The site targeted on RNA 2',3'-cyclic phosphodiesterase from Pseudomonadota posed a problem of mixed chemistry. Aromatic and aliphatic side chains lay among arginines, histidines, a lysine and a glutamate, so a binder had to cover nonpolar surface without stranding polar groups. The binder was an antibody Fv, with its heavy chain (HC) and light chain (LC) each numbered sequentially. All structures and binding changes described here were computational predictions, not experimental observations.

Target sequence: MESKEKETVLRLFFALWPNTVERTALAAWQPPLRESCGGRAMLPDTLHTTLVFVGNVAEHRLETLRLAAQEVSGRGFGLDLTEAHYWGHNHIVYAAPQTVPVQLADLVIDLEHSLRKHRFHFEQRPYKPHVTLLRNAQWSEASLPAMRTVRWRIEDFVLVHSLSDEQGARYEVLARFPLQGGD

Starting design: VH: EVQLLESGGGVVQPGGSLRLSCAASGFTFSSHGMNWVRQAPGRGLEWVSAISKDGDDTYYADSVKGRFTISRDNSKNTLYLQMNSLRAEDTAVYYCAKVGDFSFPFFYSKALDYWGQGTLVTVSS VL: DIVMTQSPLSLPVTPGEPASISCRSSQSLENDIGIDSLDWYLQKPGQSPQLLIYLASDRASGVPDRFSGSGSGTDFTLKISRVEAEDVGVYYCMQTFDSTPTFGQGTRLEIK

Predicted complex (target, then binder):
Amino acid sequence: MESKEKETVLRLFFALWPNTVERTALAAWQPPLRESCGGRAMLPDTLHTTLVFVGNVAEHRLETLRLAAQEVSGRGFGLDLTEAHYWGHNHIVYAAPQTVPVQLADLVIDLEHSLRKHRFHFEQRPYKPHVTLLRNAQWSEASLPAMRTVRWRIEDFVLVHSLSDEQGARYEVLARFPLQGGD
Amino acid sequence: EVQLLESGGGVVQPGGSLRLSCAASGFTFSSHGMNWVRQAPGRGLEWVSAISKDGDDTYYADSVKGRFTISRDNSKNTLYLQMNSLRAEDTAVYYCAKVGDFSFPFFYSKALDYWGQGTLVTVSS
Amino acid sequence: DIVMTQSPLSLPVTPGEPASISCRSSQSLENDIGIDSLDWYLQKPGQSPQLLIYLASDRASGVPDRFSGSGSGTDFTLKISRVEAEDVGVYYCMQTFDSTPTFGQGTRLEIK
């Protein structure tokens, strides 16, 4: 006797999604960093900066999630990724900005507020924008090579579906949420 | 140093209620999420409930949802579990456990770094 | 709920020999930034559980370096390089990836 029917669950997060030019510039950081630190390069089409990781969401709640994100407004801004760093705890090499734009910090706060208002649970984290470039890296105390700044123009944010398989995550953009003309 | 002391366990009939308490000391209670985990006699660990550091977010296992209520009083450094409509399968040792201080650049681990000694709840006719 | 499956459920070992415990999840525990939310606990006889490993591979404070965790995605392993008598107990993996954490069934490590 079954207690309830199984419902499709989607693994979802909100992100900033680089365009082809920005993605190519970020991916160009991976070979010299891998030469210095080893590890595995993230697939270029997965490179992103997360805003909010929602995690498992029942499919019937997807429309409510989209509407919650549509309530969020903000202005476009520039995000300059200038620094490569190593996080030894998790063996991750990542790209980061020197300073977080206030528009980005406000966007995350407003998105989290809207999601909580609509009774979504999401992963709490200290918000520090970054792009993961390598996993399983080994820092050797050698200086990281200098990287060419990636200038990322933020004009929208996206809802992403994470698909699990034996090679790791594969991402599908489900929706885009435009930001207003940035100044 | 860190101490978690559960109390309020006992014997209760099916359909009855109990309120568990967990007195915390040796750390800043209001800075950490808290959890209840139970273990039926001779069985494995089963997560029951969690609460955020400010008490605004609560989470429950499906097996207890609607019957159990987690809460906290940060002014008294105390975690609570109100258990209603108790069933025989709720018989277990109940542990309170704290989320550790695992502050990382981009992530808060929810690992449970300290556990109390547990309090026994027996639900029987 | 994410199902956590441990293997073996019973693990008799000779002191001084290595031991390995497997934990498999019904879905990936890796989040968007590459963190696997998988923890390991030991419950020694008559004691409360204690944290050994968090985030798949990080040793908790005071845990001897003979304990190591590895794996990612859906497959995780706890290794003990040289088992000592004090390592006897039941080992549990636990996921904290979603809002409803779950434990594996436990692996009972015994000295044979």

The first variant combined HC P105M and F106S in CDR-H3. P105 had rested on target W87, and F106 had lain against target W87, Y94, K128 and H130. The result was a large predicted loss, with no reliable pose. Serine probably could not replace the ring's broad surface, although losing proline's backbone constraint may also have mattered.

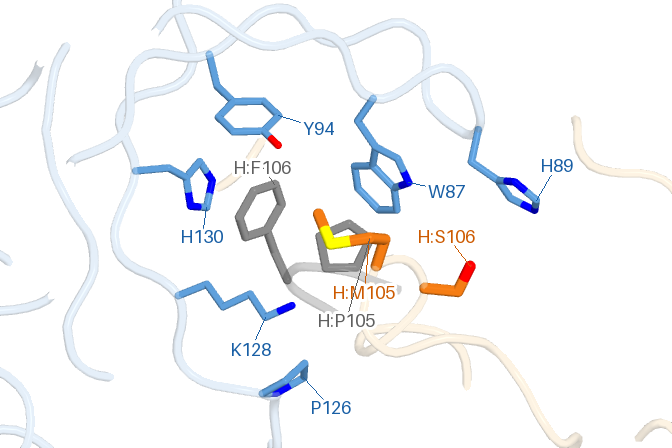
HC P105M and F106S overlaid on the earlier pose near target W87, Y94, K128 and H130, with old side chains gray, new ones orange and target residues blue. Only one of the repeated predictions is pictured each time, with dashes for its possible hydrogen bonds; the text counts only contacts that most of the models share.

LC D58E lengthened a CDR-L2 aspartate that had touched and hydrogen-bonded to target H89. Predicted binding was sharply reduced. The variant could not be placed with confidence, which left the cost of one extra methylene unexplained.

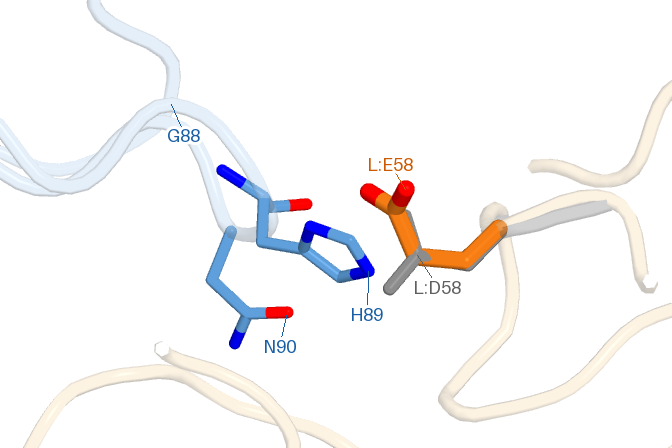
LC D58E overlaid on the earlier pose beside target G88, H89 and N90.

HC F106H put an imidazole in place of the phenyl ring that met target W87, Y94, K128 and H130. The modelled interaction became much weaker, and its geometry was uncertain. Aromaticity alone was evidently insufficient, perhaps because histidine is smaller and more costly to remove from water.

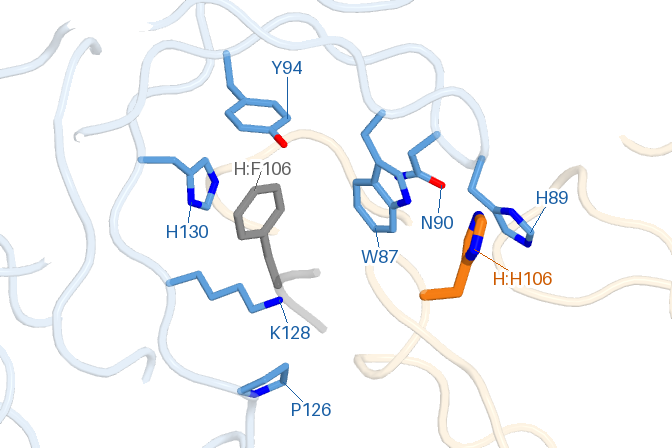
HC F106H overlaid on the earlier pose among target W87, Y94, K128 and H130.

HC F106H was then paired with HC F104Y, which added a hydroxyl to a ring contacting target W87 and H89. A large predicted loss followed, without a dependable pose. Since histidine had done as much alone, the tyrosine could be said only to have offered no rescue.

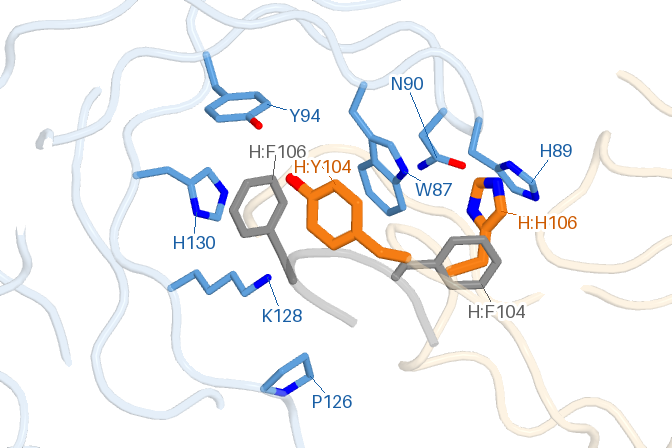
HC F104Y and F106H overlaid on the earlier pose near target W87, H89, Y94 and H130.

HC Y108G removed a CDR-H3 side chain that had lain along target Q124, R125 and P126. Predicted binding fell steeply, and no trustworthy arrangement emerged. Glycine presumably both gave up that surface and loosened the antibody loop.

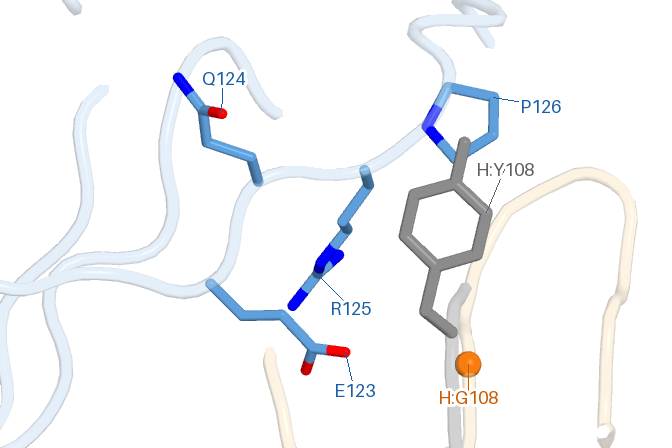
HC Y108G beside target E123, Q124, R125 and P126.

LC N31Y and I35L altered CDR-L1, where N31 had touched target F53 and hydrogen-bonded to target E123, and I35 had contacted target W87. The modelled interaction was far weaker. Y31 still met F53 but lacked the hydrogen bond, while L35 left W87 and only grazed target N90. Either loss could have been responsible, and easing the repulsion between LC D32 and E123 did not compensate.

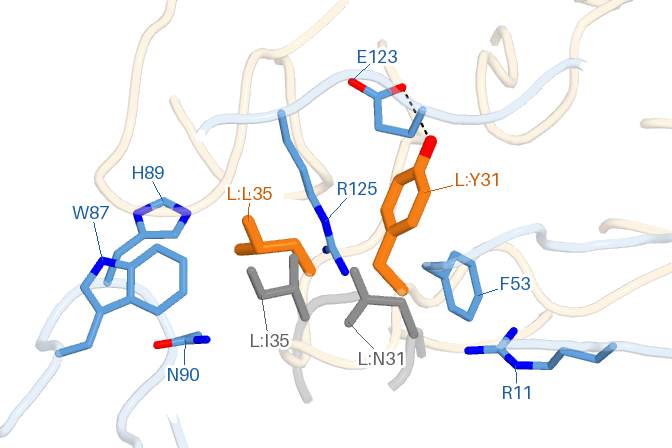
LC N31Y and I35L near target F53, W87, N90 and E123.

LC G34F added a ring at a CDR-L1 position that had only brushed target N90 and R135. This brought a predicted gain, and the variant replaced the starting design as the best design so far. F34 settled against target M42, I92, T132 and R135. It probably filled vacant, largely nonpolar space, with the arginine offering a further surface suited to an aromatic ring.

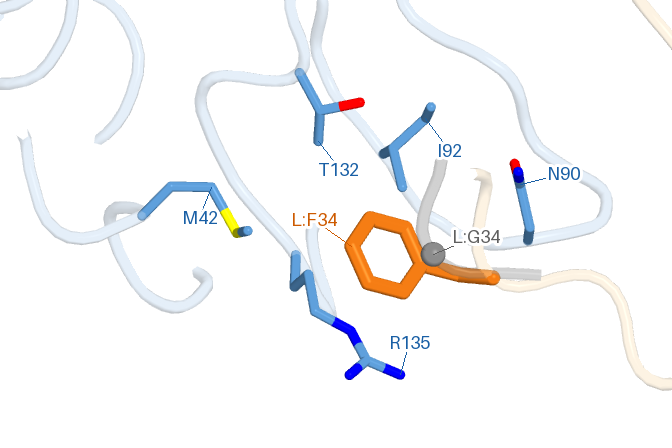
LC G34F among target M42, N90, I92, T132 and R135.

LC D98E extended a CDR-L3 aspartate that had made no persistent contact with the target. Predicted binding was improved, and the mutation was carried forward with F34. E98 formed a hydrogen bond to target N56, suggesting that the extra methylene brought the carboxylate within reach. The gain came even though HC F104 lost contact with target W87.

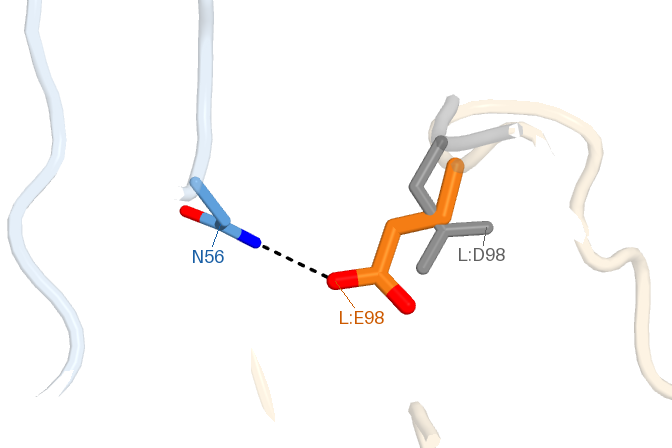
LC D98E beside target N56.

The next variant joined HC F104L with LC D32F. F104 had contacted target H89. D32 had touched target T50 and F53, hydrogen-bonded to T50 and formed a salt bridge with target R125, while sitting near the like charge of target E123. The predicted loss was large. L104 retained H89, and F32 lay against T50, F53, R125 and H130, but the aspartate's polar bonds vanished, as did the hydrogen bond from LC N31 to E123. A new backbone hydrogen bond between HC F106 and R125 did not make up the difference. Disruption of the polar network was the likelier cause, although neither mutation was tested alone.

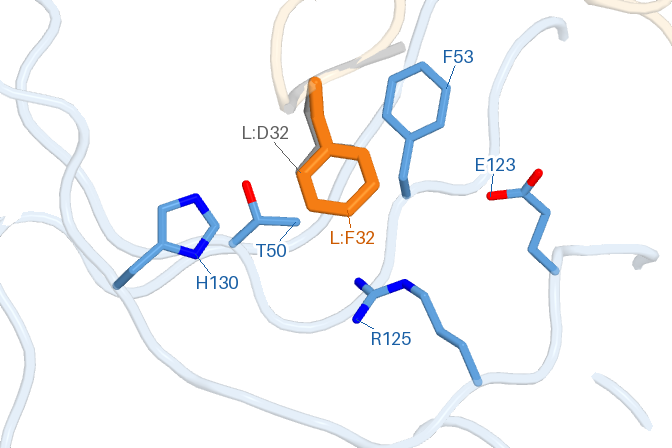
LC D32F among target T50, F53, E123, R125 and H130.

LC D58E was tried again, now alongside F34 and E98, at a position still hydrogen-bonded to target H89. The modelled interaction got weaker. E58 kept the bond and pressed against H89, but CDR-H3 contacts changed: HC F104 lost H89, and HC F106 exchanged target W87 and Y94 for H89. The longer acid may have disturbed the packing around this histidine, which would also fit its earlier result.

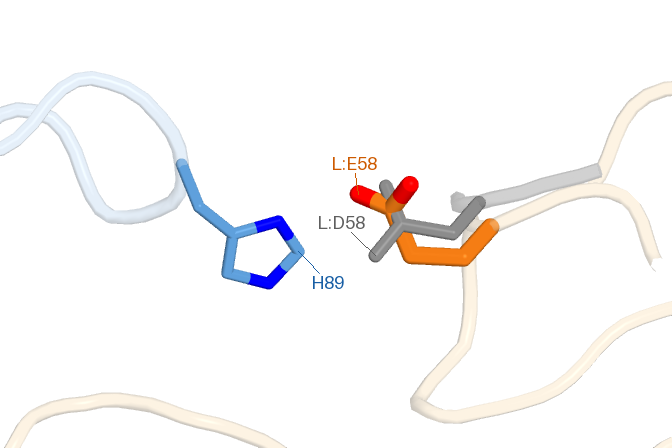
LC D58E beside target H89.

LC N31P was combined with the reversion LC F34G. N31 had contacted target F53 and hydrogen-bonded to target E123, while F34 had covered target M42, I92, T132 and R135. Predicted binding was greatly reduced, and the complex had no well-defined pose. The reversion presumably surrendered the earlier gain, and proline, which cannot donate a hydrogen bond, may also have distorted the loop.

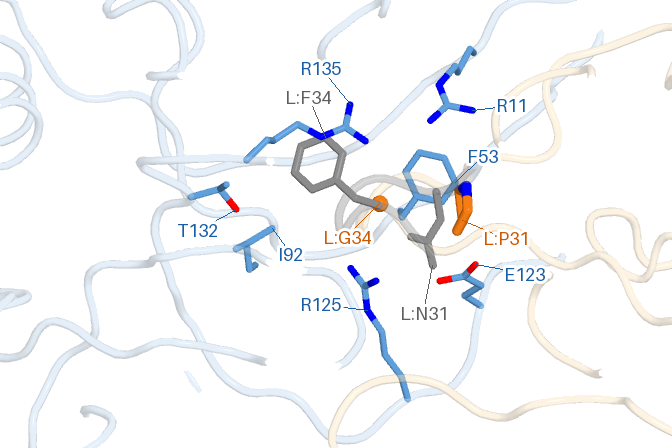
LC N31P and F34G overlaid on the earlier pose near target F53, I92, E123, T132 and R135.

HC F107L made an aliphatic residue of a CDR-H3 ring that had leaned on target E123. A predicted loss resulted. L107 still touched E123, so the contacts offered no clear explanation.

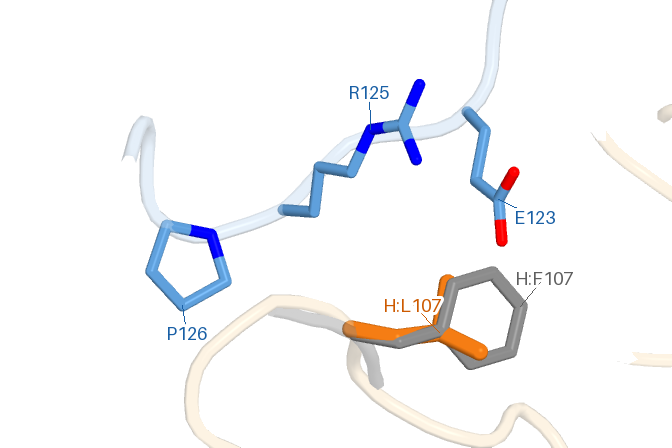
HC F107L near target E123, R125 and P126.

HC F104I and F107L were then introduced together, replacing the rings that contacted target H89 and E123, respectively. The modelled interaction got stronger, and both mutations were retained in the best design so far. I104 stayed on H89, and L107 switched to H89 as well. HC F106 gained target P126 but lost Y94, HC P105 left target W87, and HC Y108 drew back from target R125. Because F107L alone had been unfavorable, the β-branched isoleucine may have let the loop repack in a way that suited leucine. Whether F104I would have helped by itself remained unknown.

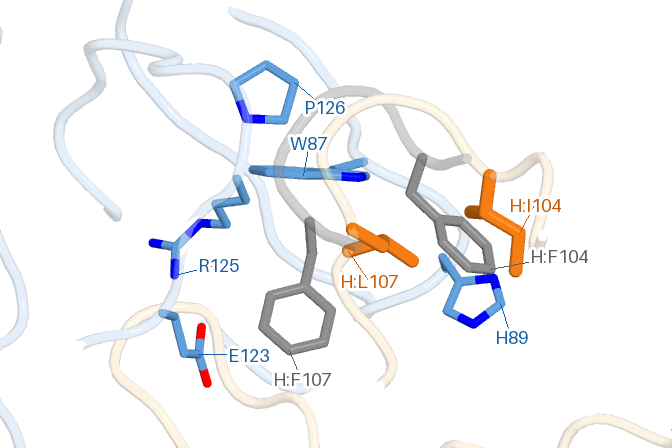
HC F104I and F107L near target W87, H89, E123, R125 and P126.

LC I33F and F34G moved the CDR-L1 ring back by one position. I33 had contacted target W87 and R125 and made a backbone hydrogen bond to target N90, while F34 had rested on target I92, T132 and R135. The outcome was a large predicted loss, with no credible pose. A ring at 33 probably could not stand in for one at 34 and may have crowded its own surroundings, but the two effects were not separated.

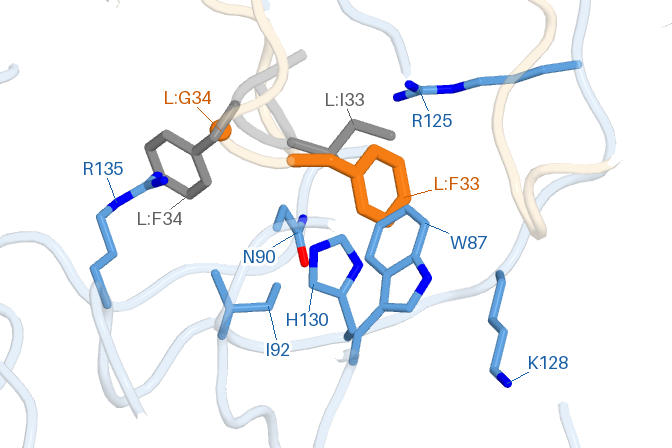
LC I33F and F34G overlaid on the earlier pose near target W87, N90, I92, R125 and R135.

HC Y108R placed a positive charge where tyrosine now made only glancing contact with target E123, Q124 and R125. Predicted binding dropped markedly. R108 lay against E123 and R125 without forming a salt bridge, the pose shifted, and LC F34 lost target I92. Repulsion from R125 may have contributed. Taken with the glycine variant, this suggested that the tyrosine helped to shape the loop even when it made little direct contact.

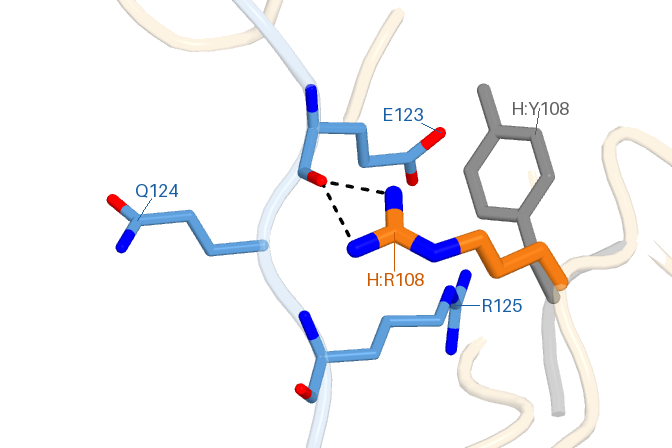
HC Y108R near target E123, Q124 and R125, with the previous binder overlaid on the new pose.

The best design overall carried HC F104I and F107L with LC G34F and D98E. Its predicted binding was much improved over the starting design, and its interface was modelled with confidence.

Final design: VH: EVQLLESGGGVVQPGGSLRLSCAASGFTFSSHGMNWVRQAPGRGLEWVSAISKDGDDTYYADSVKGRFTISRDNSKNTLYLQMNSLRAEDTAVYYCAKVGDFSIPFLYSKALDYWGQGTLVTVSS VL: DIVMTQSPLSLPVTPGEPASISCRSSQSLENDIFIDSLDWYLQKPGQSPQLLIYLASDRASGVPDRFSGSGSGTDFTLKISRVEAEDVGVYYCMQTFESTPTFGQGTRLEIK

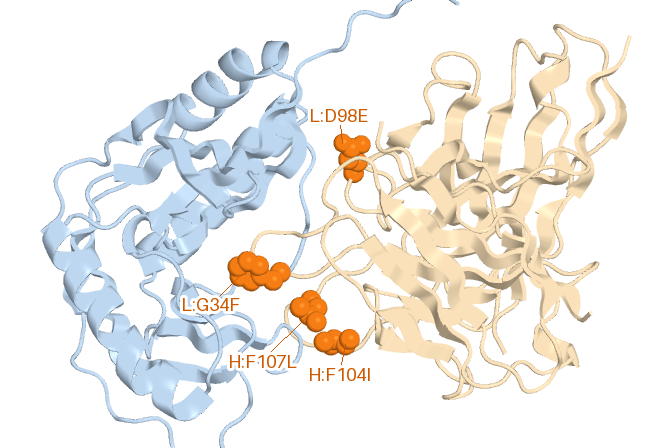
The final complex, with the target pale blue, the binder pale orange and side chains that differ from the start as orange spheres.

The predictions favored nonpolar packing in two regions. One was a phenyl ring at LC 34, against target I92, T132 and R135. The other lay around target W87 and H89, where HC F106 and LC I33 met the tryptophan and the aliphatic pair HC I104 and L107 met the histidine. Among the polar partners, side-chain length mattered: glutamate at LC 98 reached target N56, whereas the shorter aspartate at LC 58 suited H89. The favored designs also kept LC N31 bonded to target E123 and LC D32 paired with target R125, both beside target F53. Salt bridges from LC E30 to target R135 and from HC D57 to target R116 were present in the final model but were not tested.

The predictions disfavored smaller, polar residues at HC 106, glycine or arginine in place of HC Y108, and leucine at HC 107 without isoleucine at 104. On the less direct evidence of paired mutations, they also argued against removing the ring at LC 34 or trading the polar side chains at LC 31 and 32 for rings.